How does an antibody grip a surface made mostly of charged helices? This site on a DUF342 domain-containing protein from Actinomycetes is rich in glutamate and arginine, with a few hydrophobic residues among them. Charged groups are comfortable in water, so a binder that covers them has to make up for the water it displaces.

The target sequence: MDDAEIREQLKELEAELARLRASAADIRREIGERWDAPTDAAEIAMVITNAEQQESLIETLEARRERLLQKLGSS

The starting antibody Fv: VH: QVQLVQSGAEVKKPGASVKVSCKASGYIFTLNNIHWVRQAPGQGLEWMGEIRLLIDTTNYNEKFKSRVTMTRDTSTSTVYMELSSLRSEDTAVYYCARDDGLPAFVLWGQGTTVTVSS VL: DIQMTQSPSSLSASVGDRVTITCRASQGIFSELAWYQQKPGKAPKLLIYSASNLETGVPSRFSGSGSGTDFTFTISSLQPEDIATYYCQQGFLSPYTFGQGTKLEIK

Backbone model:
Amino acid sequence: MDDAEIREQLKELEAELARLRASAADIRREIGERWDAPTDAAEIAMVITNAEQQESLIETLEARRERLLQKLGSS
Amino acid sequence: QVQLVQSGAEVKKPGASVKVSCKASGYIFTLNNIHWVRQAPGQGLEWMGEIRLLIDTTNYNEKFKSRVTMTRDTSTSTVYMELSSLRSEDTAVYYCARDDGLPAFVLWGQGTTVTVSS
Amino acid sequence: DIQMTQSPSSLSASVGDRVTITCRASQGIFSELAWYQQKPGKAPKLLIYSASNLETGVPSRFSGSGSGTDFTFTISSLQPEDIATYYCQQGFLSPYTFGQGTKLEIK
């Protein structure tokens, strides 16, 4: 894979990360600042589960980005 | 109210360890990543690492990786940062900080002064 | 590691002046840049995230612009309470890094 292909993959990867991070920030904003509202407990648990899956994917994509940057000679 | 409250100032000798606590309140503790940032006297800001509470993973700045450990106690909504093998260069104010999904630090603790002196 | 270089290191200006601080990244960081204000003895306060987005509750005289490697922070009309040290920070690649800071004083 040459540098031009690596740079294109990095651009696509950053766009995907940006979308995921924006979604993650929206979730945090929507839940607000309190976790103990009784009526919302089950709904909050589902949101937390979905947030876990998002965060895991974000971490995976960040690792891929780091590997691609290393291929460009970053050290 | 939403806040991060840190443990008090520490004075340590070289070679010792320090463990700073950061208690979160007013929000769902596991939703946000907690970062540690330090500032030596008269100096700029240095990122030490983060703990991702949702997935229980850590990511350390390579500079500190051999000496730093970040842990959490979910039952007390508290994050800990332990720095071992202290040197005089580790004299600094240590901050915990929360991001909201972007690596920009929206909420900061008040800071903990750690002084390392012979 | 991505090095962040701020200019100037210190700045003196009068109330009402337009103040501009620049930040340069050693490699492209897209728009993953934040600006902080720090007053003596206090934690930093986030002013701007994603290069140009104003954090909730921050006065509109603060603004940011730029992408890639070159970023600008502006105070449109300096106020006395804006005396502080200002930092840029990249959030693109771990370890997240800060500029060396710009100390702003009032003449």

All structures and binding outcomes here are computed, and none has been measured. Numbering runs sequentially along each chain, and residues marked heavy or light belong to the antibody. Each trial makes one substitution in the parent sequence, meaning the best design so far.

Heavy N32, in CDR-H1, only grazes target R28. If heavy N32E were made, would predicted binding suffer?

Result: Yes, severely. The variant has no reliable modelled position on the target. A glutamate near an arginine looks attractive, but one possibility is that it loses its water here without reaching the geometry of a salt bridge.

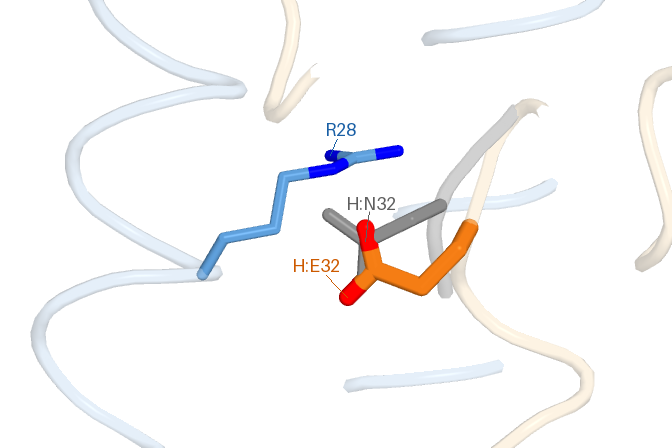
Heavy N32E overlaid on the parent pose near target R28, with the old side chain in gray, the new one in orange and the target in blue. Throughout, dashed lines are the polar contacts of just the one model drawn; some don't hold up in repeat predictions, and the text doesn't count them.

Next door, heavy N33 hydrogen-bonds to target E55. Does heavy N33H disrupt the modelled association?

Result: Yes, association is predicted to weaken. Histidine keeps the hydrogen bond and rests against E55, while light F30 picks up target K11. However, heavy R52 and T57 lose their packing against target E55 and E59, respectively. The larger ring may unsettle its neighbours in this polar network.

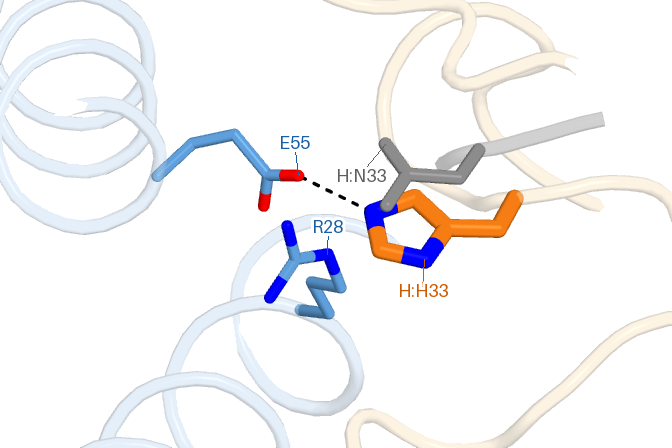
Heavy N33H with target R28 and E55.

Heavy I55, in CDR-H2, lies against target E52, E55, S56 and E59. Is heavy I55L tolerated without loss of predicted affinity?

Result: Yes, computed affinity is about the same, and the parent sequence stays. Leucine keeps all of those partners except E52. Elsewhere, some packing disappears, while light E55 gains a salt bridge to target R29 and the light F92 backbone bonds to target R21. Either isomer seems able to cover this stretch of helix.

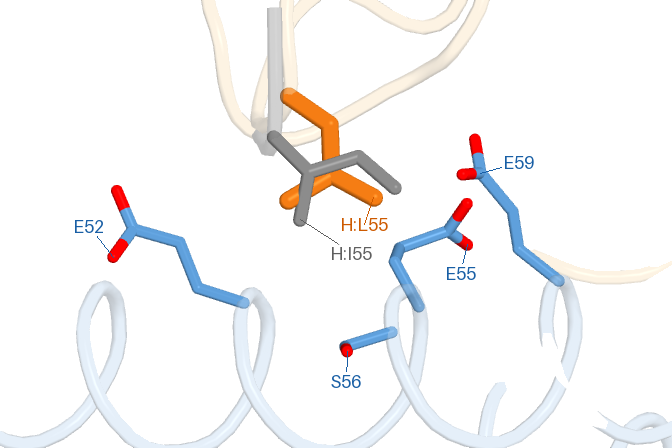
Heavy I55L with target E52, E55, S56 and E59.

Heavy I28, in CDR-H1, leans on W35 in a loop of the target. Is predicted binding preserved, improved or reduced following heavy I28L?

Result: Improved, and the substitution enters the parent sequence. The modelled leucine contacts target I48 in place of W35, and light F30 gains contact with target K11. Moving the side chain's branch point outward may give a better fit to this hydrophobic patch.

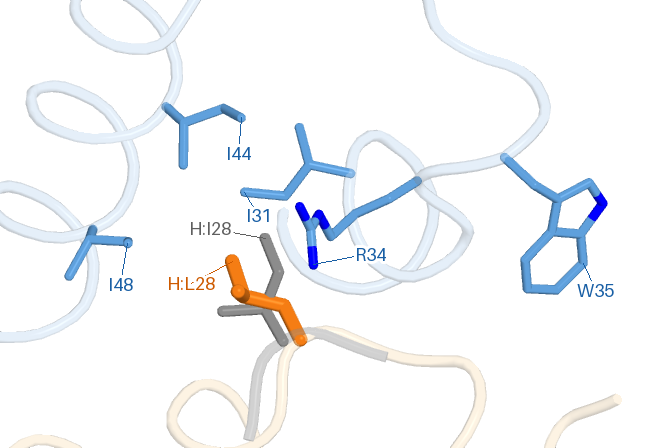
Heavy I28L with target I31, R34, W35, I44 and I48.

In the new parent sequence, heavy N32 still makes only glancing contact with target R28. If heavy N32L were made, would binding be expected to suffer?

Result: Yes, the predicted loss is large, and no dependable pose emerges. Leucine is close to asparagine in size but has no polar group, which suggests that hydrophobicity alone does not suit this spot.

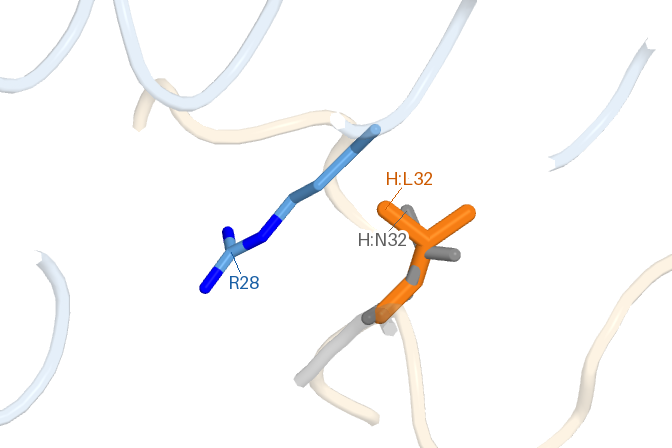
Heavy N32L with target R28.

Heavy N32Y replaces that same lightly engaged asparagine with an aromatic ring. Does it disrupt the computed association with the target?

Result: No, association is predicted to improve, and tyrosine is carried forward. It lies against target R28 and hydrogen-bonds to that residue's backbone. A flat ring tipped with a hydroxyl probably supplies a combination of reach, packing and hydrogen bonding that asparagine, glutamate and leucine cannot.

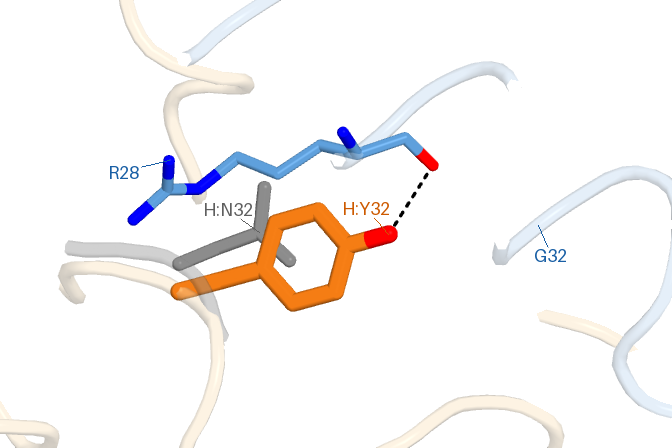
Heavy N32Y with target R28 and G32.

Heavy L102, in CDR-H3, rests on target R21. Is heavy L102D tolerated without loss of modelled affinity?

Result: No, predicted affinity falls. The antibody shifts, and the aspartate forms a salt bridge with a different arginine, target R67. Heavy R52 loses its salt bridge to target E55 and its packing against E55 and E59. The new ion pair apparently fails to repay what the move costs.

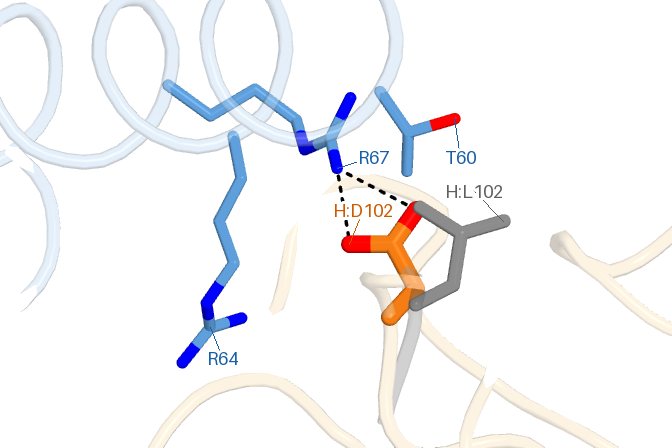
Heavy L102D with target T60, R64 and R67, the parent antibody overlaid on the variant's pose.

Light Y96, in CDR-L3, brushes target R21 and E62. Is computed binding preserved, improved or reduced following light Y96W?

Result: Improved in the prediction, so tryptophan joins the parent sequence. It makes no consistent contact with the target. Heavy L102 gains target A25, while heavy P103 lets go of target R21. These contacts do not clearly explain the gain, though the bigger ring might help position CDR-H3.

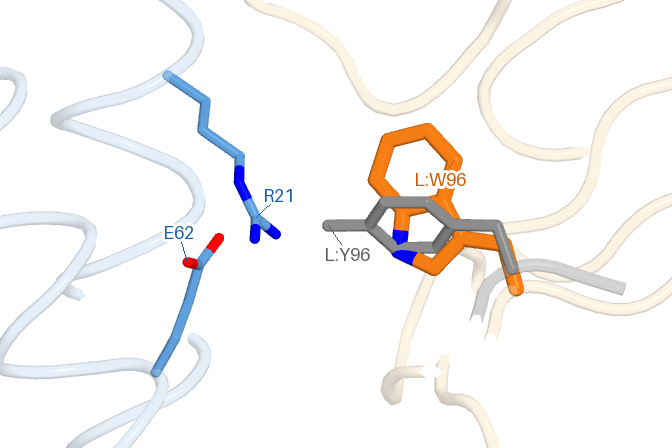
Light Y96W with target R21 and E62.

Light F30, in CDR-L1, sits against target K11 and E14. If light F30W were made, would predicted binding suffer?

Result: No, it would be expected to hold steady, and phenylalanine stays. Tryptophan keeps E14 but loses K11, and heavy R52 adds a salt bridge to target E59. The extra ring area seems to offer no net benefit.

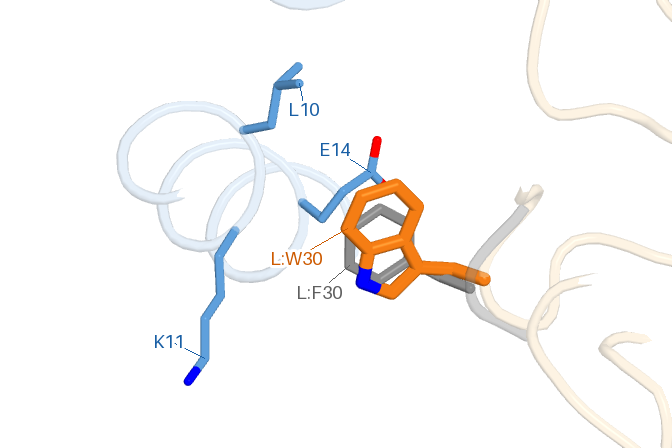
Light F30W with target L10, K11 and E14.

Heavy L54, in CDR-H2, nestles against target A51, E52 and E55. Does heavy L54E disrupt the modelled association?

Result: Yes, the predicted disruption is severe, leaving no trustworthy pose. In the parent arrangement, the substitution would put a negative charge beside two target glutamates. Repulsion and lost hydrophobic packing are the likely causes.

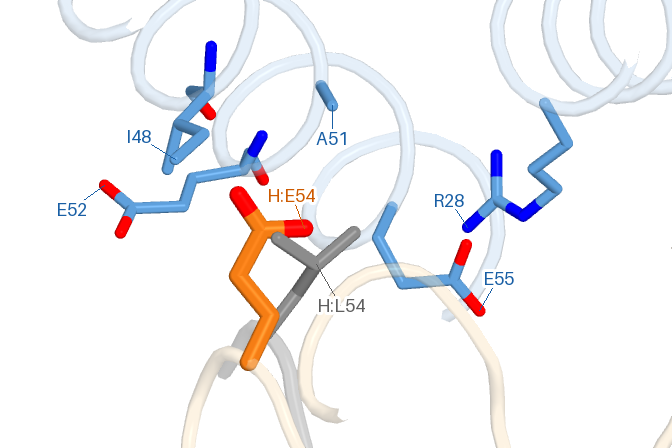
Heavy L54E overlaid on the parent pose, with target R28, I48, A51, E52 and E55.

Heavy T57 both touches and hydrogen-bonds to target E59. Is heavy T57R tolerated without loss of computed affinity?

Result: Yes, predicted affinity is essentially unchanged, and threonine is retained. Arginine lies against E59 and forms a salt bridge with it, but heavy R52 stops packing there. The two arginines may be competing for the same partner.

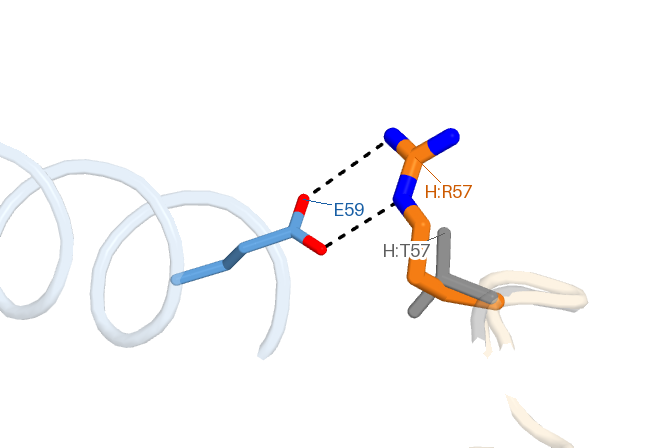
Heavy T57R with target E59.

Light F92, in CDR-L3, contacts target E14, R65 and L69, and its backbone hydrogen-bonds to R65. Is predicted binding preserved, improved or reduced following light F92Q?

Result: Reduced. The modelled glutamine keeps the backbone bond and adds a hydrogen bond to E14, but the ring's packing is gone, and light F30 loses target K11. A surface hydrogen bond, which must compete with water, is probably poor compensation for a broad aromatic contact.

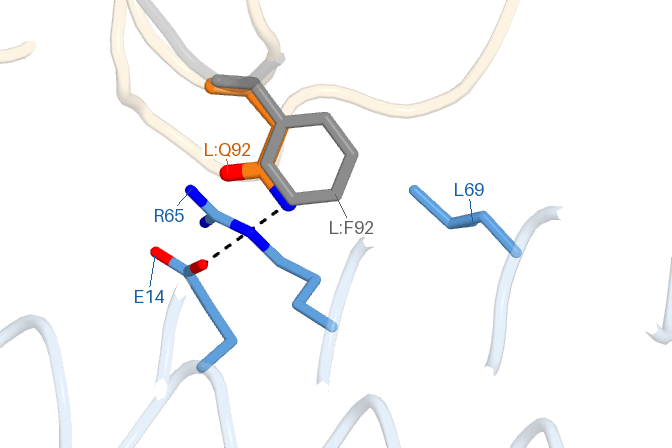
Light F92Q with target E14, R65 and L69.

Light G91 comes just within reach of target R21. If light G91V were made, would modelled binding suffer?

Result: No, it is predicted to stay about level, and glycine remains. Valine finds no lasting target partner. Heavy L102 loses target R21 and A25, while heavy P103 regains R21, heavy L31 touches target I31 and heavy R52 pairs with target E59. These changes appear to cancel out.

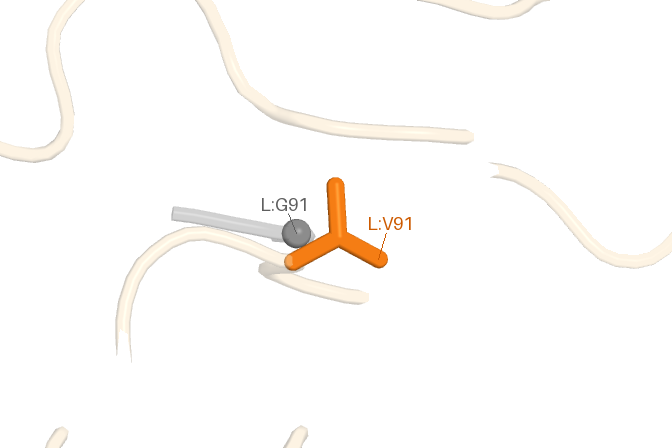
Light G91V, with no target residue close enough to be drawn.

Heavy Y32 now lies against target R28 and G32 and hydrogen-bonds to the R28 backbone. Does heavy Y32V disrupt the predicted association?

Result: Yes, computed binding weakens. Valine makes no stable contact, and the surrounding contacts rearrange. Heavy Y27 takes over the bond to R28 and the packing against G32, but heavy V2 and Y27 lose target E33, and heavy L28 loses a backbone hydrogen bond to target G32. Tyrosine at heavy position 32 seems to help seat the whole loop.

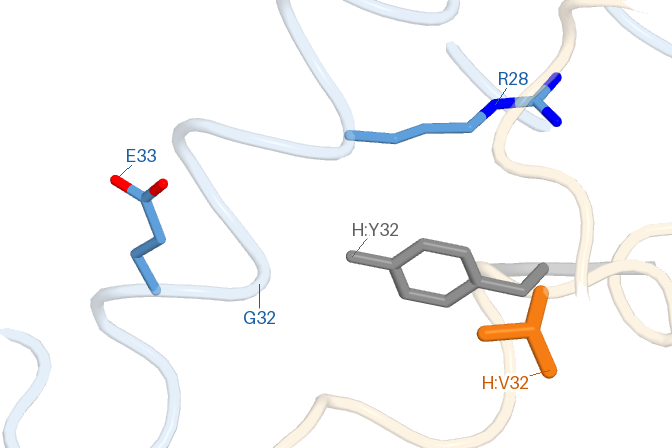
Heavy Y32V with target R28, G32 and E33.

In the parent sequence, heavy Y27 rests against target E33. Is heavy Y27W tolerated without loss of expected affinity?

Result: No, predicted affinity drops. Tryptophan only skims target G32, E33 and W35, and heavy L102 loses target A25. The bulkier ring may be unable to settle where tyrosine does.

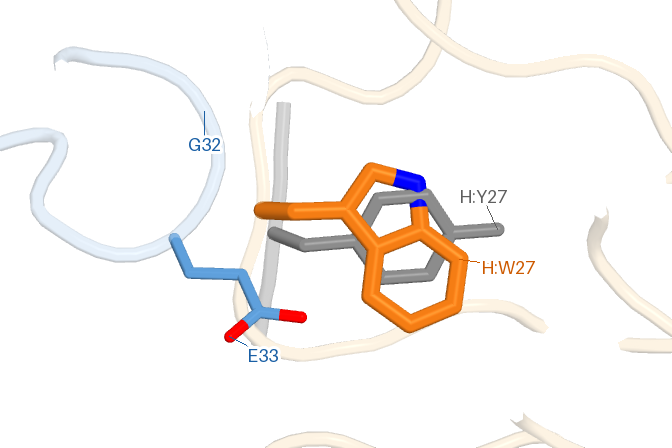
Heavy Y27W with target G32 and E33.

Heavy L31 presses against target R28 and hydrogen-bonds to it through its own backbone. Is modelled binding preserved, improved or reduced following heavy L31D?

Result: Greatly reduced in the prediction, with no reliable placement on the target. Aspartate could in principle keep the backbone bond, so the likelier problem is the exchange of a nonpolar surface for a short, charged group that is costly to bury.

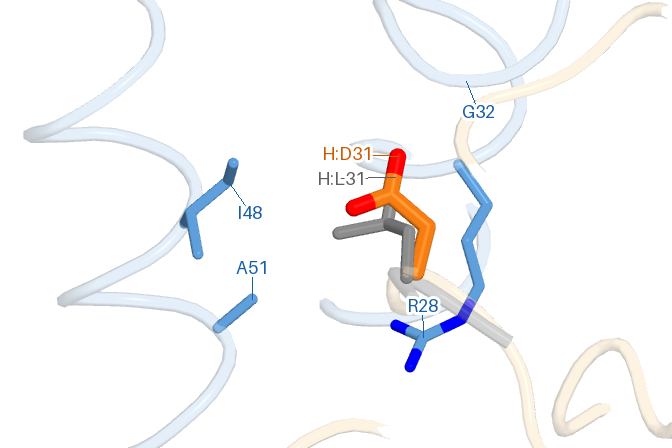
Heavy L31D overlaid on the parent pose, with target R28, G32, I48 and A51.

Heavy L102 now spans target R21 and A25. If heavy L102I were made, would predicted binding suffer?

Result: No, computed binding holds steady, and leucine stays. Isoleucine touches the same two residues. Together with the aspartate result, this suggests that nonpolar character matters more here than the exact branching.

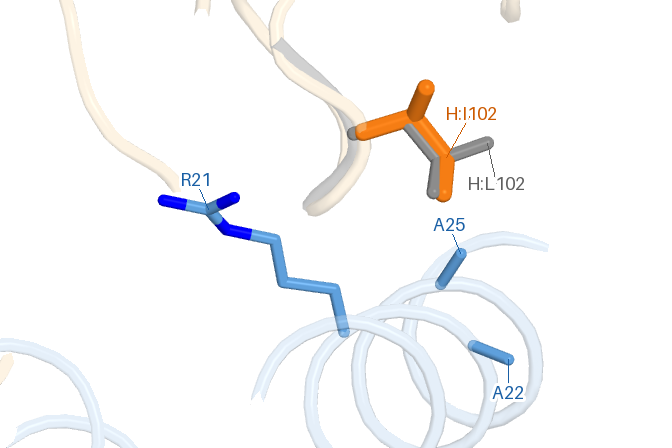
Heavy L102I with target R21, A22 and A25.

Heavy G101, in CDR-H3, has only faint contact with target R21, A24, A25 and R28. Does heavy G101Q disrupt the computed association?

Result: No, predicted association is about the same, and the parent sequence stands. Glutamine hydrogen-bonds to target R21 and E55 and touches A24, and heavy R52 gains a salt bridge to target E59. Meanwhile, heavy L102 loses target R21 and A25, and light F92 loses target E14. The polar gains appear to be offset by lost packing.

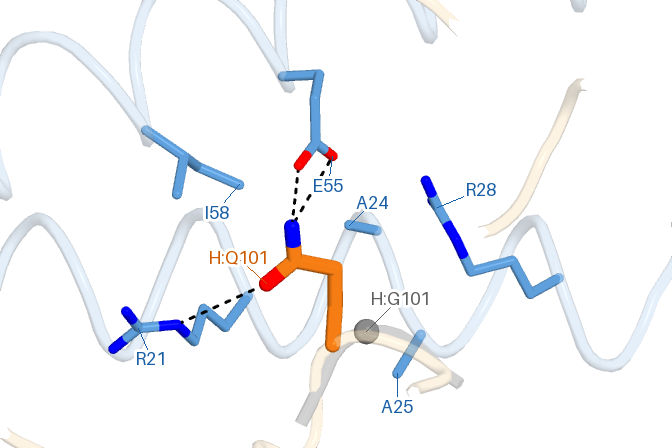
Heavy G101Q with target R21, A24, A25, R28, E55 and I58.

The best design overall carries heavy I28L/N32Y and light Y96W. It is predicted to bind far better than the starting antibody, and its interface is modelled with confidence.

The final sequence: VH: QVQLVQSGAEVKKPGASVKVSCKASGYLFTLYNIHWVRQAPGQGLEWMGEIRLLIDTTNYNEKFKSRVTMTRDTSTSTVYMELSSLRSEDTAVYYCARDDGLPAFVLWGQGTTVTVSS VL: DIQMTQSPSSLSASVGDRVTITCRASQGIFSELAWYQQKPGKAPKLLIYSASNLETGVPSRFSGSGSGTDFTFTISSLQPEDIATYYCQQGFLSPWTFGQGTKLEIK

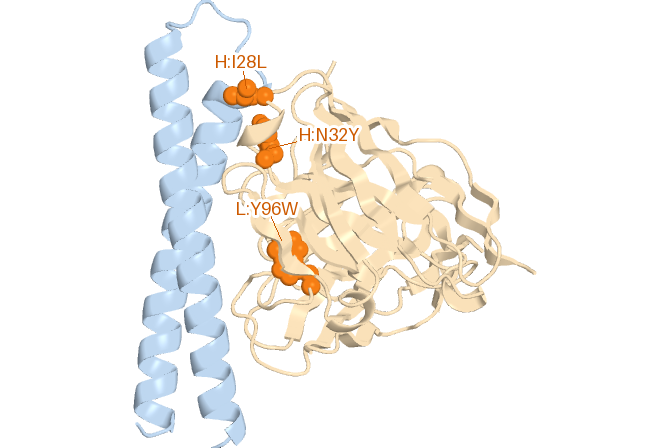
The final complex, with the target in pale blue, the antibody in pale orange, and heavy I28L/N32Y and light Y96W as orange spheres.

For all the charge on this target, the predictions favor well-fitted nonpolar and aromatic side chains, many lying against the target's long charged residues. In CDR-H1, they favor heavy L28 against target G32, W35 and I48, heavy L31 against target R28, and heavy Y32 packing against R28 while bonding to its backbone. Beside target E33, heavy Y27 is preferred to tryptophan.

Along the acidic stretch of helix, the modelled polar contacts come from heavy N33, R52 and T57, which engage target E55, E59 and E62. Asparagine is preferred to histidine at heavy 33, while heavy 57 accepts threonine or arginine. Nearby, the predictions favor leucine at heavy 54 and allow either leucine or isoleucine at heavy 55, as they do at heavy 102 over target R21 and A25. On the light chain, they favor phenylalanine at 92, accept phenylalanine or tryptophan at 30, and prefer tryptophan at 96, whose benefit may be indirect.

The predictions argue against acidic residues at heavy 31, 32, 54 and 102, even where a target arginine is close, and against aliphatic replacements for heavy Y32. They also give no reason to trade existing packing for an extra hydrogen bond or salt bridge, an exchange that at best breaks even in these trials.